# Minibinder variants against a negative regulator of the PBSX prophage

The target is a Bacillaceae protein annotated as a negative regulator of the defective prophage PBSX genes; the sequence shown may be one domain of it. The site is a largely helical stretch near its C-terminus, with both nonpolar and charged side chains.

Target sequence: MLLMENKNEIFGKRLKKLRERTGTNQETVGKAIGISRARYSHYENNHVEPDIELIRKLADHFKVSTDYLLGRTNDITSPDNELEKIKNKIATEFPDIDLMFNDLESMTAEDLKEVYEYIKFKKSQKDNKE

Starting minibinder, 79 residues: DLEGAALFVEAIARGVFRPSPAGLRRMIRRYENGEYRKDFRREFRRQGLSEEEIEERMRPIDEAAERVLEALREYARRQ

Co-folded model of the target and the binder:
Amino acid sequence: MLLMENKNEIFGKRLKKLRERTGTNQETVGKAIGISRARYSHYENNHVEPDIELIRKLADHFKVSTDYLLGRTNDITSPDNELEKIKNKIATEFPDIDLMFNDLESMTAEDLKEVYEYIKFKKSQKDNKE
Amino acid sequence: DLEGAALFVEAIARGVFRPSPAGLRRMIRRYENGEYRKDFRREFRRQGLSEEEIEERMRPIDEAAERVLEALREYARRQ
């Protein structure tokens, strides 16, 4: 069955596509994650299985999720893109937060979603008791 | 109004979110330096308010910002 081989090839194919979109060569990516050009090439060609640490470094370098690199999703959305989505939702619904906190570099998308839900809950309680 | 901003700081204080030390310092500096004022004043100018009207609108915002800064500093001392 070719399905298992296709899943194994997804990692290398996605790496190559991401690298070509950034316009960089294999040496540049290898340097960024601390490996030789030759070793990086083996990952793009699916000749070598990556360990978890390498997967994380590549996901961080290309700004994509590890799930995307491993073929568990077709959504190329990185944590940074999710962050922008929740920031926009906050700016629309709570413009005072946006004006006060528009440069919160330390927050993840998950953190902002939890804070957003907290605020929505507290405001809904206040509106009901008005 | 700053009701949402106050709830945001409350969420931090209650542990819904734990900002990084660097992020917390940047938030505190923004309030200490009054950087929030330029964003609010820019928005009020876009709405067509005069400088006198803007300063009247800024007074309660400055007071709320002082409470936000105090809450952030209290949180920082507990870290």
């Amino acid at each position: 069955m070719l399905l298992m081989e296709n899943k194994n090839e997804i990692f290398g194919k996605r790496l190559k596509k991401l690298r070509e979109r950034t316009g960089t060569n294999q040496e540049t990516v290898g340097k960024a994650i601390g490996i030789s050009r030759a070793r990086y090439s083996h990952y793009e060609n699916n000749h070598v299985e990556p360990d978890i640490e390498l997967i994380r470094k590549l996901a961080d370098h290309f700004k994509v999720s590890t799930d995307y690199l491993l073929g568990r999703t077709n959504d190329i959305t990185s944590p940074d893109n999710e962050l922008e989505k929740i920031k926009n939702k906050i700016a629309t619904e709570f413009p005072d937060i946006d004006l006060m906190f528009n440069d919160l570099e330390s927050m993840t998308a998950e953190d902002l979603k939890e804070v957003y839900e907290y605020i929505k809950f507290k405001k809904s309680q206040k509106d009901n008791k008005e | 109004d700053l009701e949402g901003a106050a709830l945001f700081v409350e969420a931090i204080a209650r542990g819904v979110f734990r900002p990084s030390p660097a992020g917390l310092r940047r938030m505190i500096r923004r309030y200490e330096n009054g950087e929030y004022r330029k964003d609010f004043r820019r928005e009020f100018r876009r709405q067509g308010l005069s400088e006198e009207e803007i300063e009247e609108r800024m007074r309660p915002i400055d007071e709320a910002a002082e409470r936000v800064l105090e809450a952030l500093r209290e949180y920082a001392r507990r870290q």

All structures and binding effects are computed rather than measured, and may be mistaken.

In the starting model, binder helix 1 lies along target residues from D96 to K126, and the following loop meets target M107, D111 and V115. Helices 2 to 4 approach target L99 to N102. Each variant is built on and compared with the incumbent, the best design so far.

## 1. F8Y and F40W

Against the incumbent, the F8Y/F40W variant loses on predicted affinity. Binder F8, in helix 1, sits among nonpolar target residues I97, F101, M107, V115 and I119, while F40, in helix 3, rests on target L99 and M100. The variant cannot be placed reliably. A buried hydroxyl or an oversized indole could be responsible, but the mutations are not tested separately.

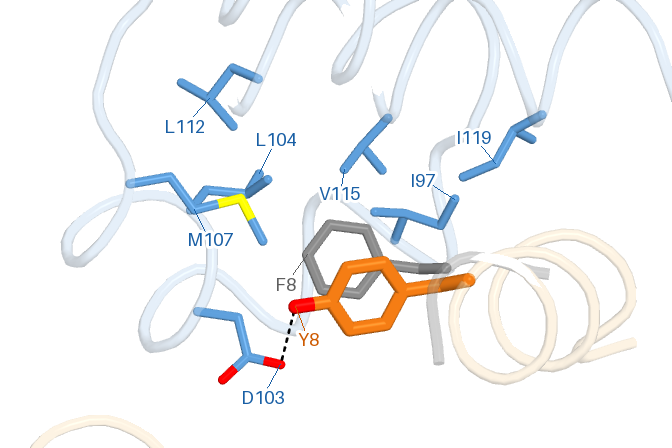
F8Y, with the old side chain gray, the new one orange and target residues, including I97, M107, V115 and I119, blue. In every panel, a dashed line is a polar contact in that particular model; only those that persist from model to model count as bonds in the text.

## 2. G4M

Our model suggests that G4M hinders recognition of the target. The backbone of binder G4, in helix 1, hydrogen-bonds to target D96. With methionine the binding geometry is uncertain; this close approach may leave little room for a side chain.

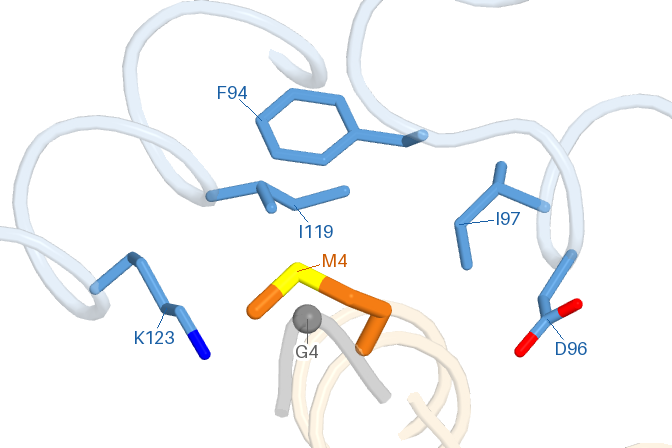
G4M beside target F94, D96, I97, I119 and K123.

## 3. E3W

E3W is predicted to weaken binding. Binder E3, in helix 1, forms salt bridges with target K123 and K126 and a backbone hydrogen bond to D96. The tryptophan's contacts are unresolved, but a bulky aromatic ring plausibly suits this charged edge poorly.

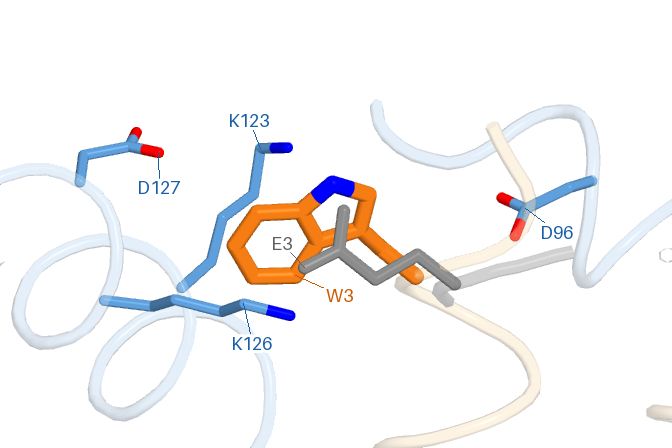
E3W with target D96, K123, K126 and D127.

## 4. D1Y and L2V

The D1Y/L2V variant trails the incumbent in computed affinity. In the binder's N-terminal loop, D1 grazes target D96 and L2 leans on target M100. No dependable arrangement emerges for the variant. The shorter valine may reach M100 less well, though the tyrosine could equally be the cause.

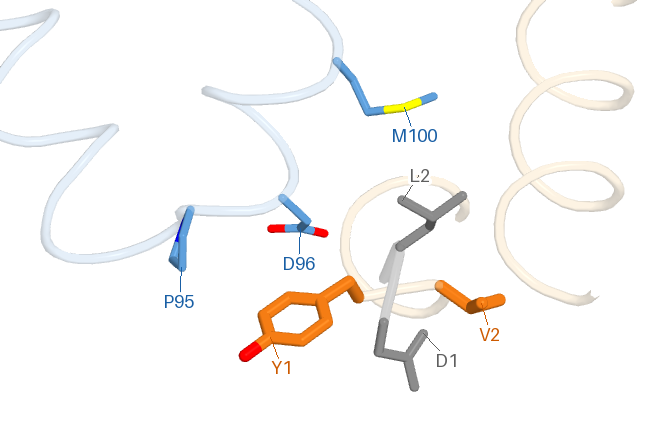
D1Y and L2V overlaid on the incumbent's pose, near target P95, D96 and M100.

## 5. F17D

Modelling suggests that F17D impairs recognition. Binder F17, in the loop after helix 1, covers target M107, D111 and V115. Aspartate would remove that nonpolar cover and bring a negative charge near D111, although the variant's structure is too uncertain to confirm this.

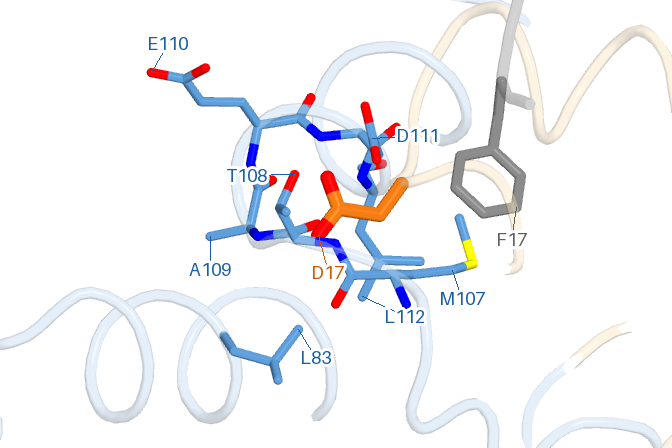
F17D overlaid on the incumbent's pose, with target residues including M107, D111 and L112.

## 6. F8M and F17I

Together, F8M and F17I weaken predicted binding. Both binder phenylalanines contact target M107 and V115, and their replacements cannot be located with confidence. Since both positions stay nonpolar, ring shape or size probably matters at one or both.

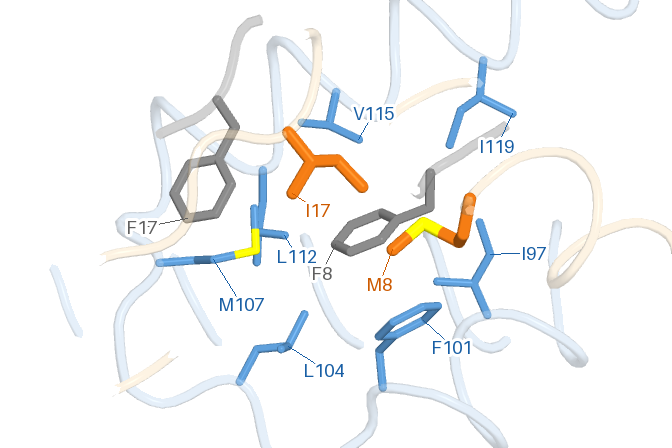
F8M and F17I superimposed on the incumbent's pose, with target residues including F101, M107 and V115.

## 7. L2K

Against the incumbent, the L2K variant loses on modelled affinity. Binder L2 makes a nonpolar contact with target M100, whereas the lysine variant has no well-defined placement. A charged side chain may be a poorer partner for methionine.

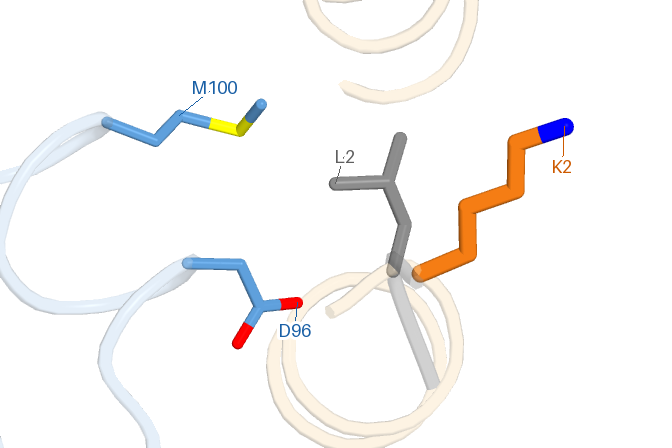
L2K near target D96 and M100.

## 8. V16K and F17D

Our model suggests that V16K with F17D hinders recognition. Binder loop residue V16 lies against target E114, V115 and Y118, next to the patch covered by F17. Lysine could in principle pair with E114, but no reliable complex supports this. F17D is unfavorable alone, so the effect of V16K remains unknown.

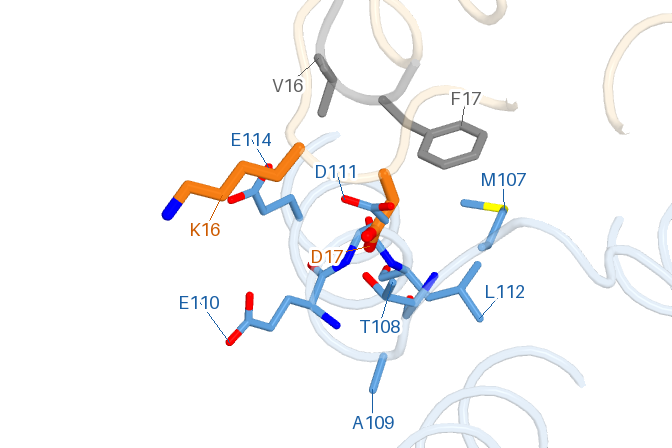
V16K and F17D overlaid on the incumbent's pose, with target residues including M107, D111 and E114.

## 9. G23M

G23M greatly improves predicted binding. Binder G23, in helix 2, only brushes target S106, whereas methionine reaches target M107. The flexible nonpolar side chain probably extends the patch that binder F8 and F17 already engage. The gain comes despite the loss of a hydrogen bond between binder D39 and target N102, and this variant becomes the incumbent.

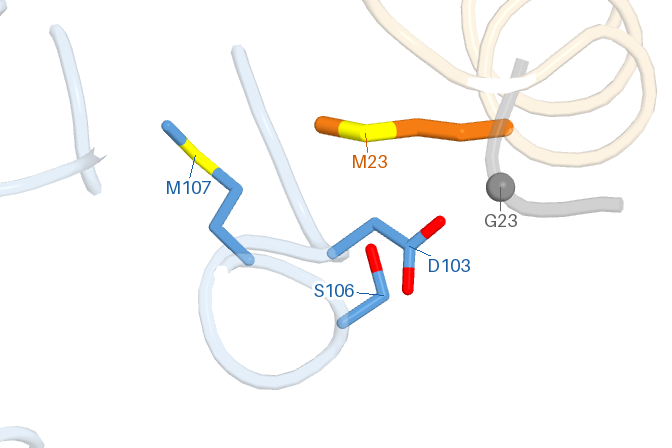
G23M with target D103, S106 and M107.

## 10. D1S

Against the new incumbent, the D1S variant ties on predicted affinity. Binder D1 sits near the like charge of target D96, and serine removes that pairing while making little contact. Any repulsion at the chain end appears to cost little, and D1 is retained.

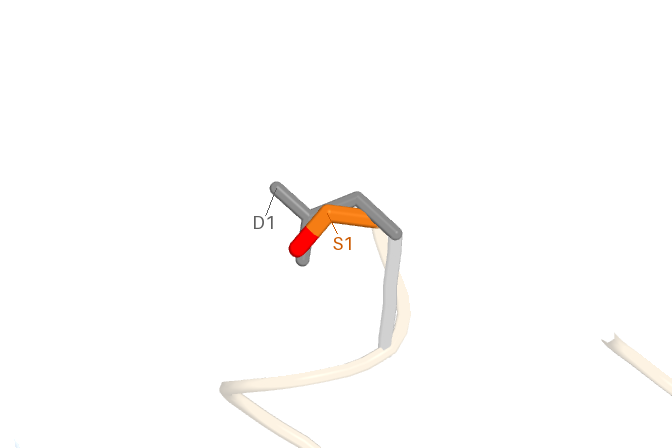
D1S, with no target residue close enough to be drawn.

## 11. F17D and Y31F

Modelling suggests that F17D with Y31F severely hinders recognition. Binder Y31, in helix 2, rests against target M100 and F101, and F17 still covers target M107, D111 and V115. The variant's contacts cannot be assigned. F17D is the likelier cause given variant 5, but removal of the tyrosine hydroxyl is not tested alone.

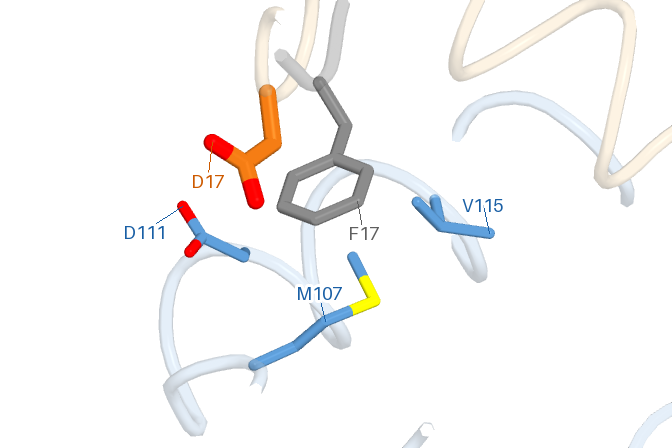
F17D beside target M107, D111 and V115.

## 12. F8V

F8V sharply weakens predicted binding. In the incumbent, binder F8 occupies a pocket lined by target I97, F101, L104, M107, V115 and I119. The valine variant yields no trustworthy complex. Its short, branched side chain probably leaves much of the pocket empty and is also less suited to a helix.

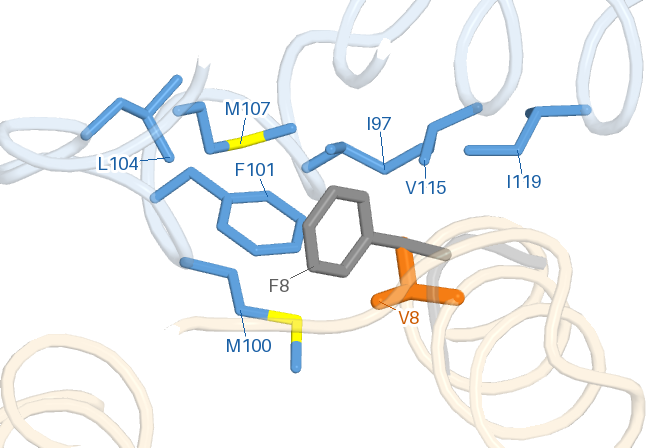
F8V among target residues including I97, F101, L104, M107, V115 and I119.

## 13. V68S

Against the incumbent, the V68S variant wins on computed affinity. Binder V68, in helix 4, now only skims target M100, and serine makes no persistent target contact. Binder V9 also loses its contact with target F101, so the contacts do not explain the gain. V68S is carried forward alongside G23M.

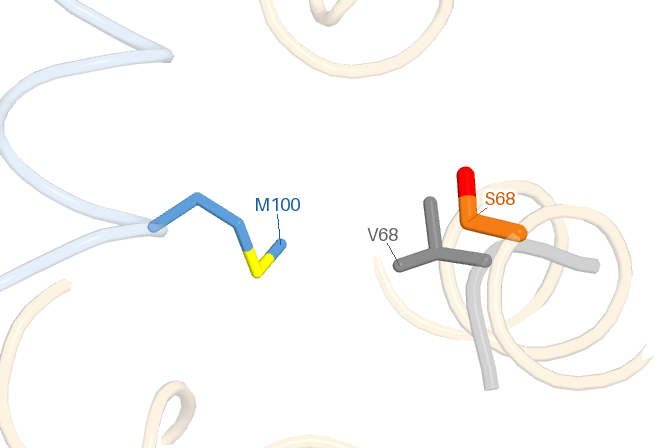
V68S near target M100.

## 14. F8L

Our model suggests that F8L strongly hinders recognition. Leucine keeps contact with target F101 and V115 but loses I97, L104 and M107, and binder A5 parts from target F101. As with valine, a smaller aliphatic side chain seems unable to span the pocket that the ring fills.

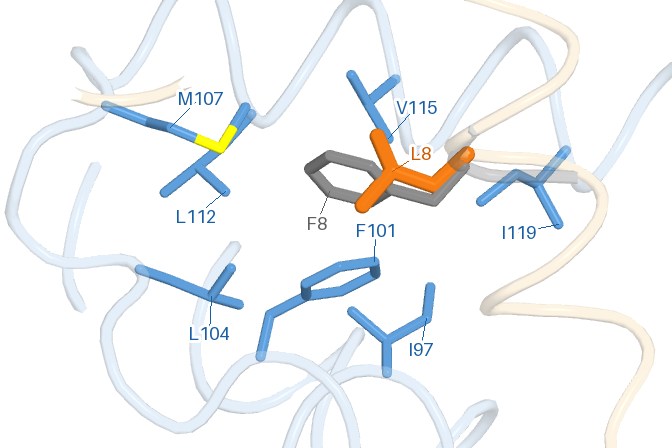
F8L among target residues including I97, F101, L104, M107 and V115.

## 15. E3Q and Y31S

Together, E3Q and Y31S improve predicted binding. Binder Q3 gives up the salt bridges to target K123 and K126 and the backbone hydrogen bond to D96, leaving only glancing contacts. Binder S31 just reaches target F101, where tyrosine lay against both M100 and F101.

Elsewhere, binder A5 exchanges target F101 for packing against D96, binder V9 regains target F101, and binder M23 adds target D103. The binder may settle into a better fit, but neither mutation can be credited alone. Both join the incumbent.

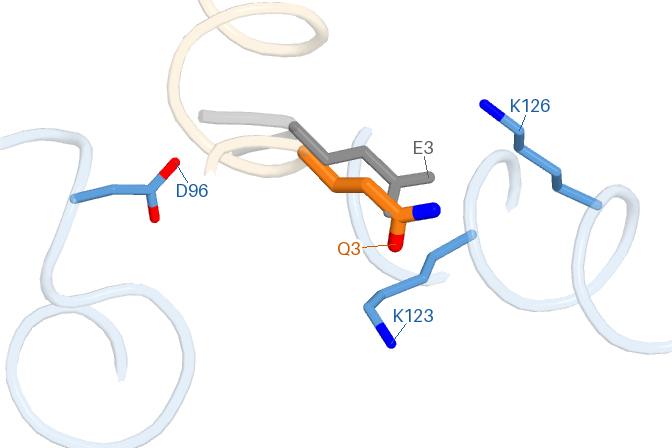
E3Q with target D96, K123 and K126.

## 16. D1S

Against this updated incumbent, the D1S variant ties on modelled affinity. Serine again replaces the like-charge approach to target D96 with a marginal contact. The repeated tie suggests that this charge matters little, and binder D1 stays.

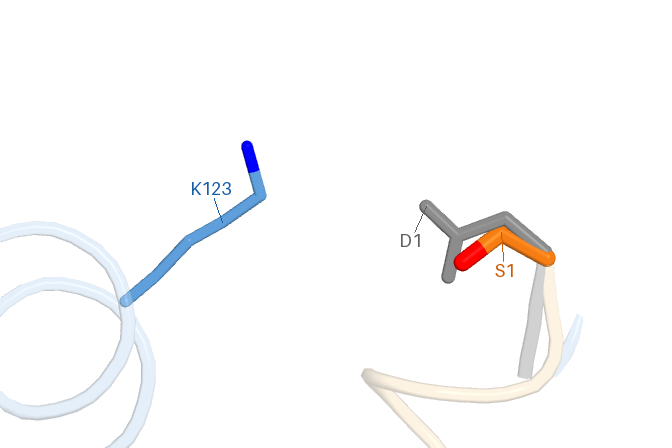
D1S with target K123.

## 17. S31L

Modelling suggests that S31L has little effect on recognition. Leucine restores packing against target M100 and F101, where serine hardly reaches F101. Added nonpolar contact at binder position 31 thus seems to bring no net benefit, and serine is kept.

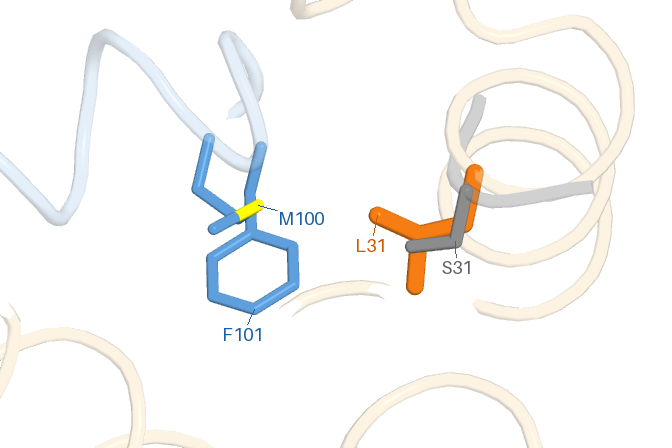
S31L beside target M100 and F101.

## The best design and what the target favors

The best design is variant 15, which carries E3Q, G23M, Y31S and V68S. Its predicted binding is far better than that of the start, and its interface is modelled with confidence.

Final sequence: DLQGAALFVEAIARGVFRPSPAMLRRMIRRSENGEYRKDFRREFRRQGLSEEEIEERMRPIDEAAERSLEALREYARRQ

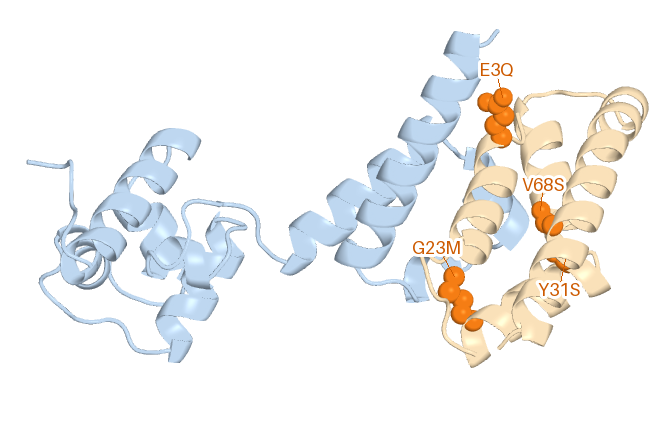
The whole final complex, with the target pale blue, the binder pale orange and side chains that differ from the start as orange spheres.

The predictions favor a nonpolar core built from binder F8 in the pocket of target I97, F101, M107 and V115, binder F17 over target M107 and V115, and a long side chain such as methionine at binder position 23, reaching target M107. Around this core, the backbone of binder G4 and A5 bonds to target D96, and binder E10 and R14 bond to target Y118. Binder R26 pairs with target D103, and binder R30 bonds to the target backbone from L99 to F101. These polar side chains are supported by modelled contacts alone, as none is varied.

At the margins, the predictions favor serine over valine at binder position 68, which lies against target F101 in the final model. They accept glutamine at position 3 together with serine or leucine at 31, and either aspartate or serine at 1. They argue against smaller aliphatic residues at 8, aspartate at 17, methionine in place of G4, tryptophan at 3 and lysine in place of L2.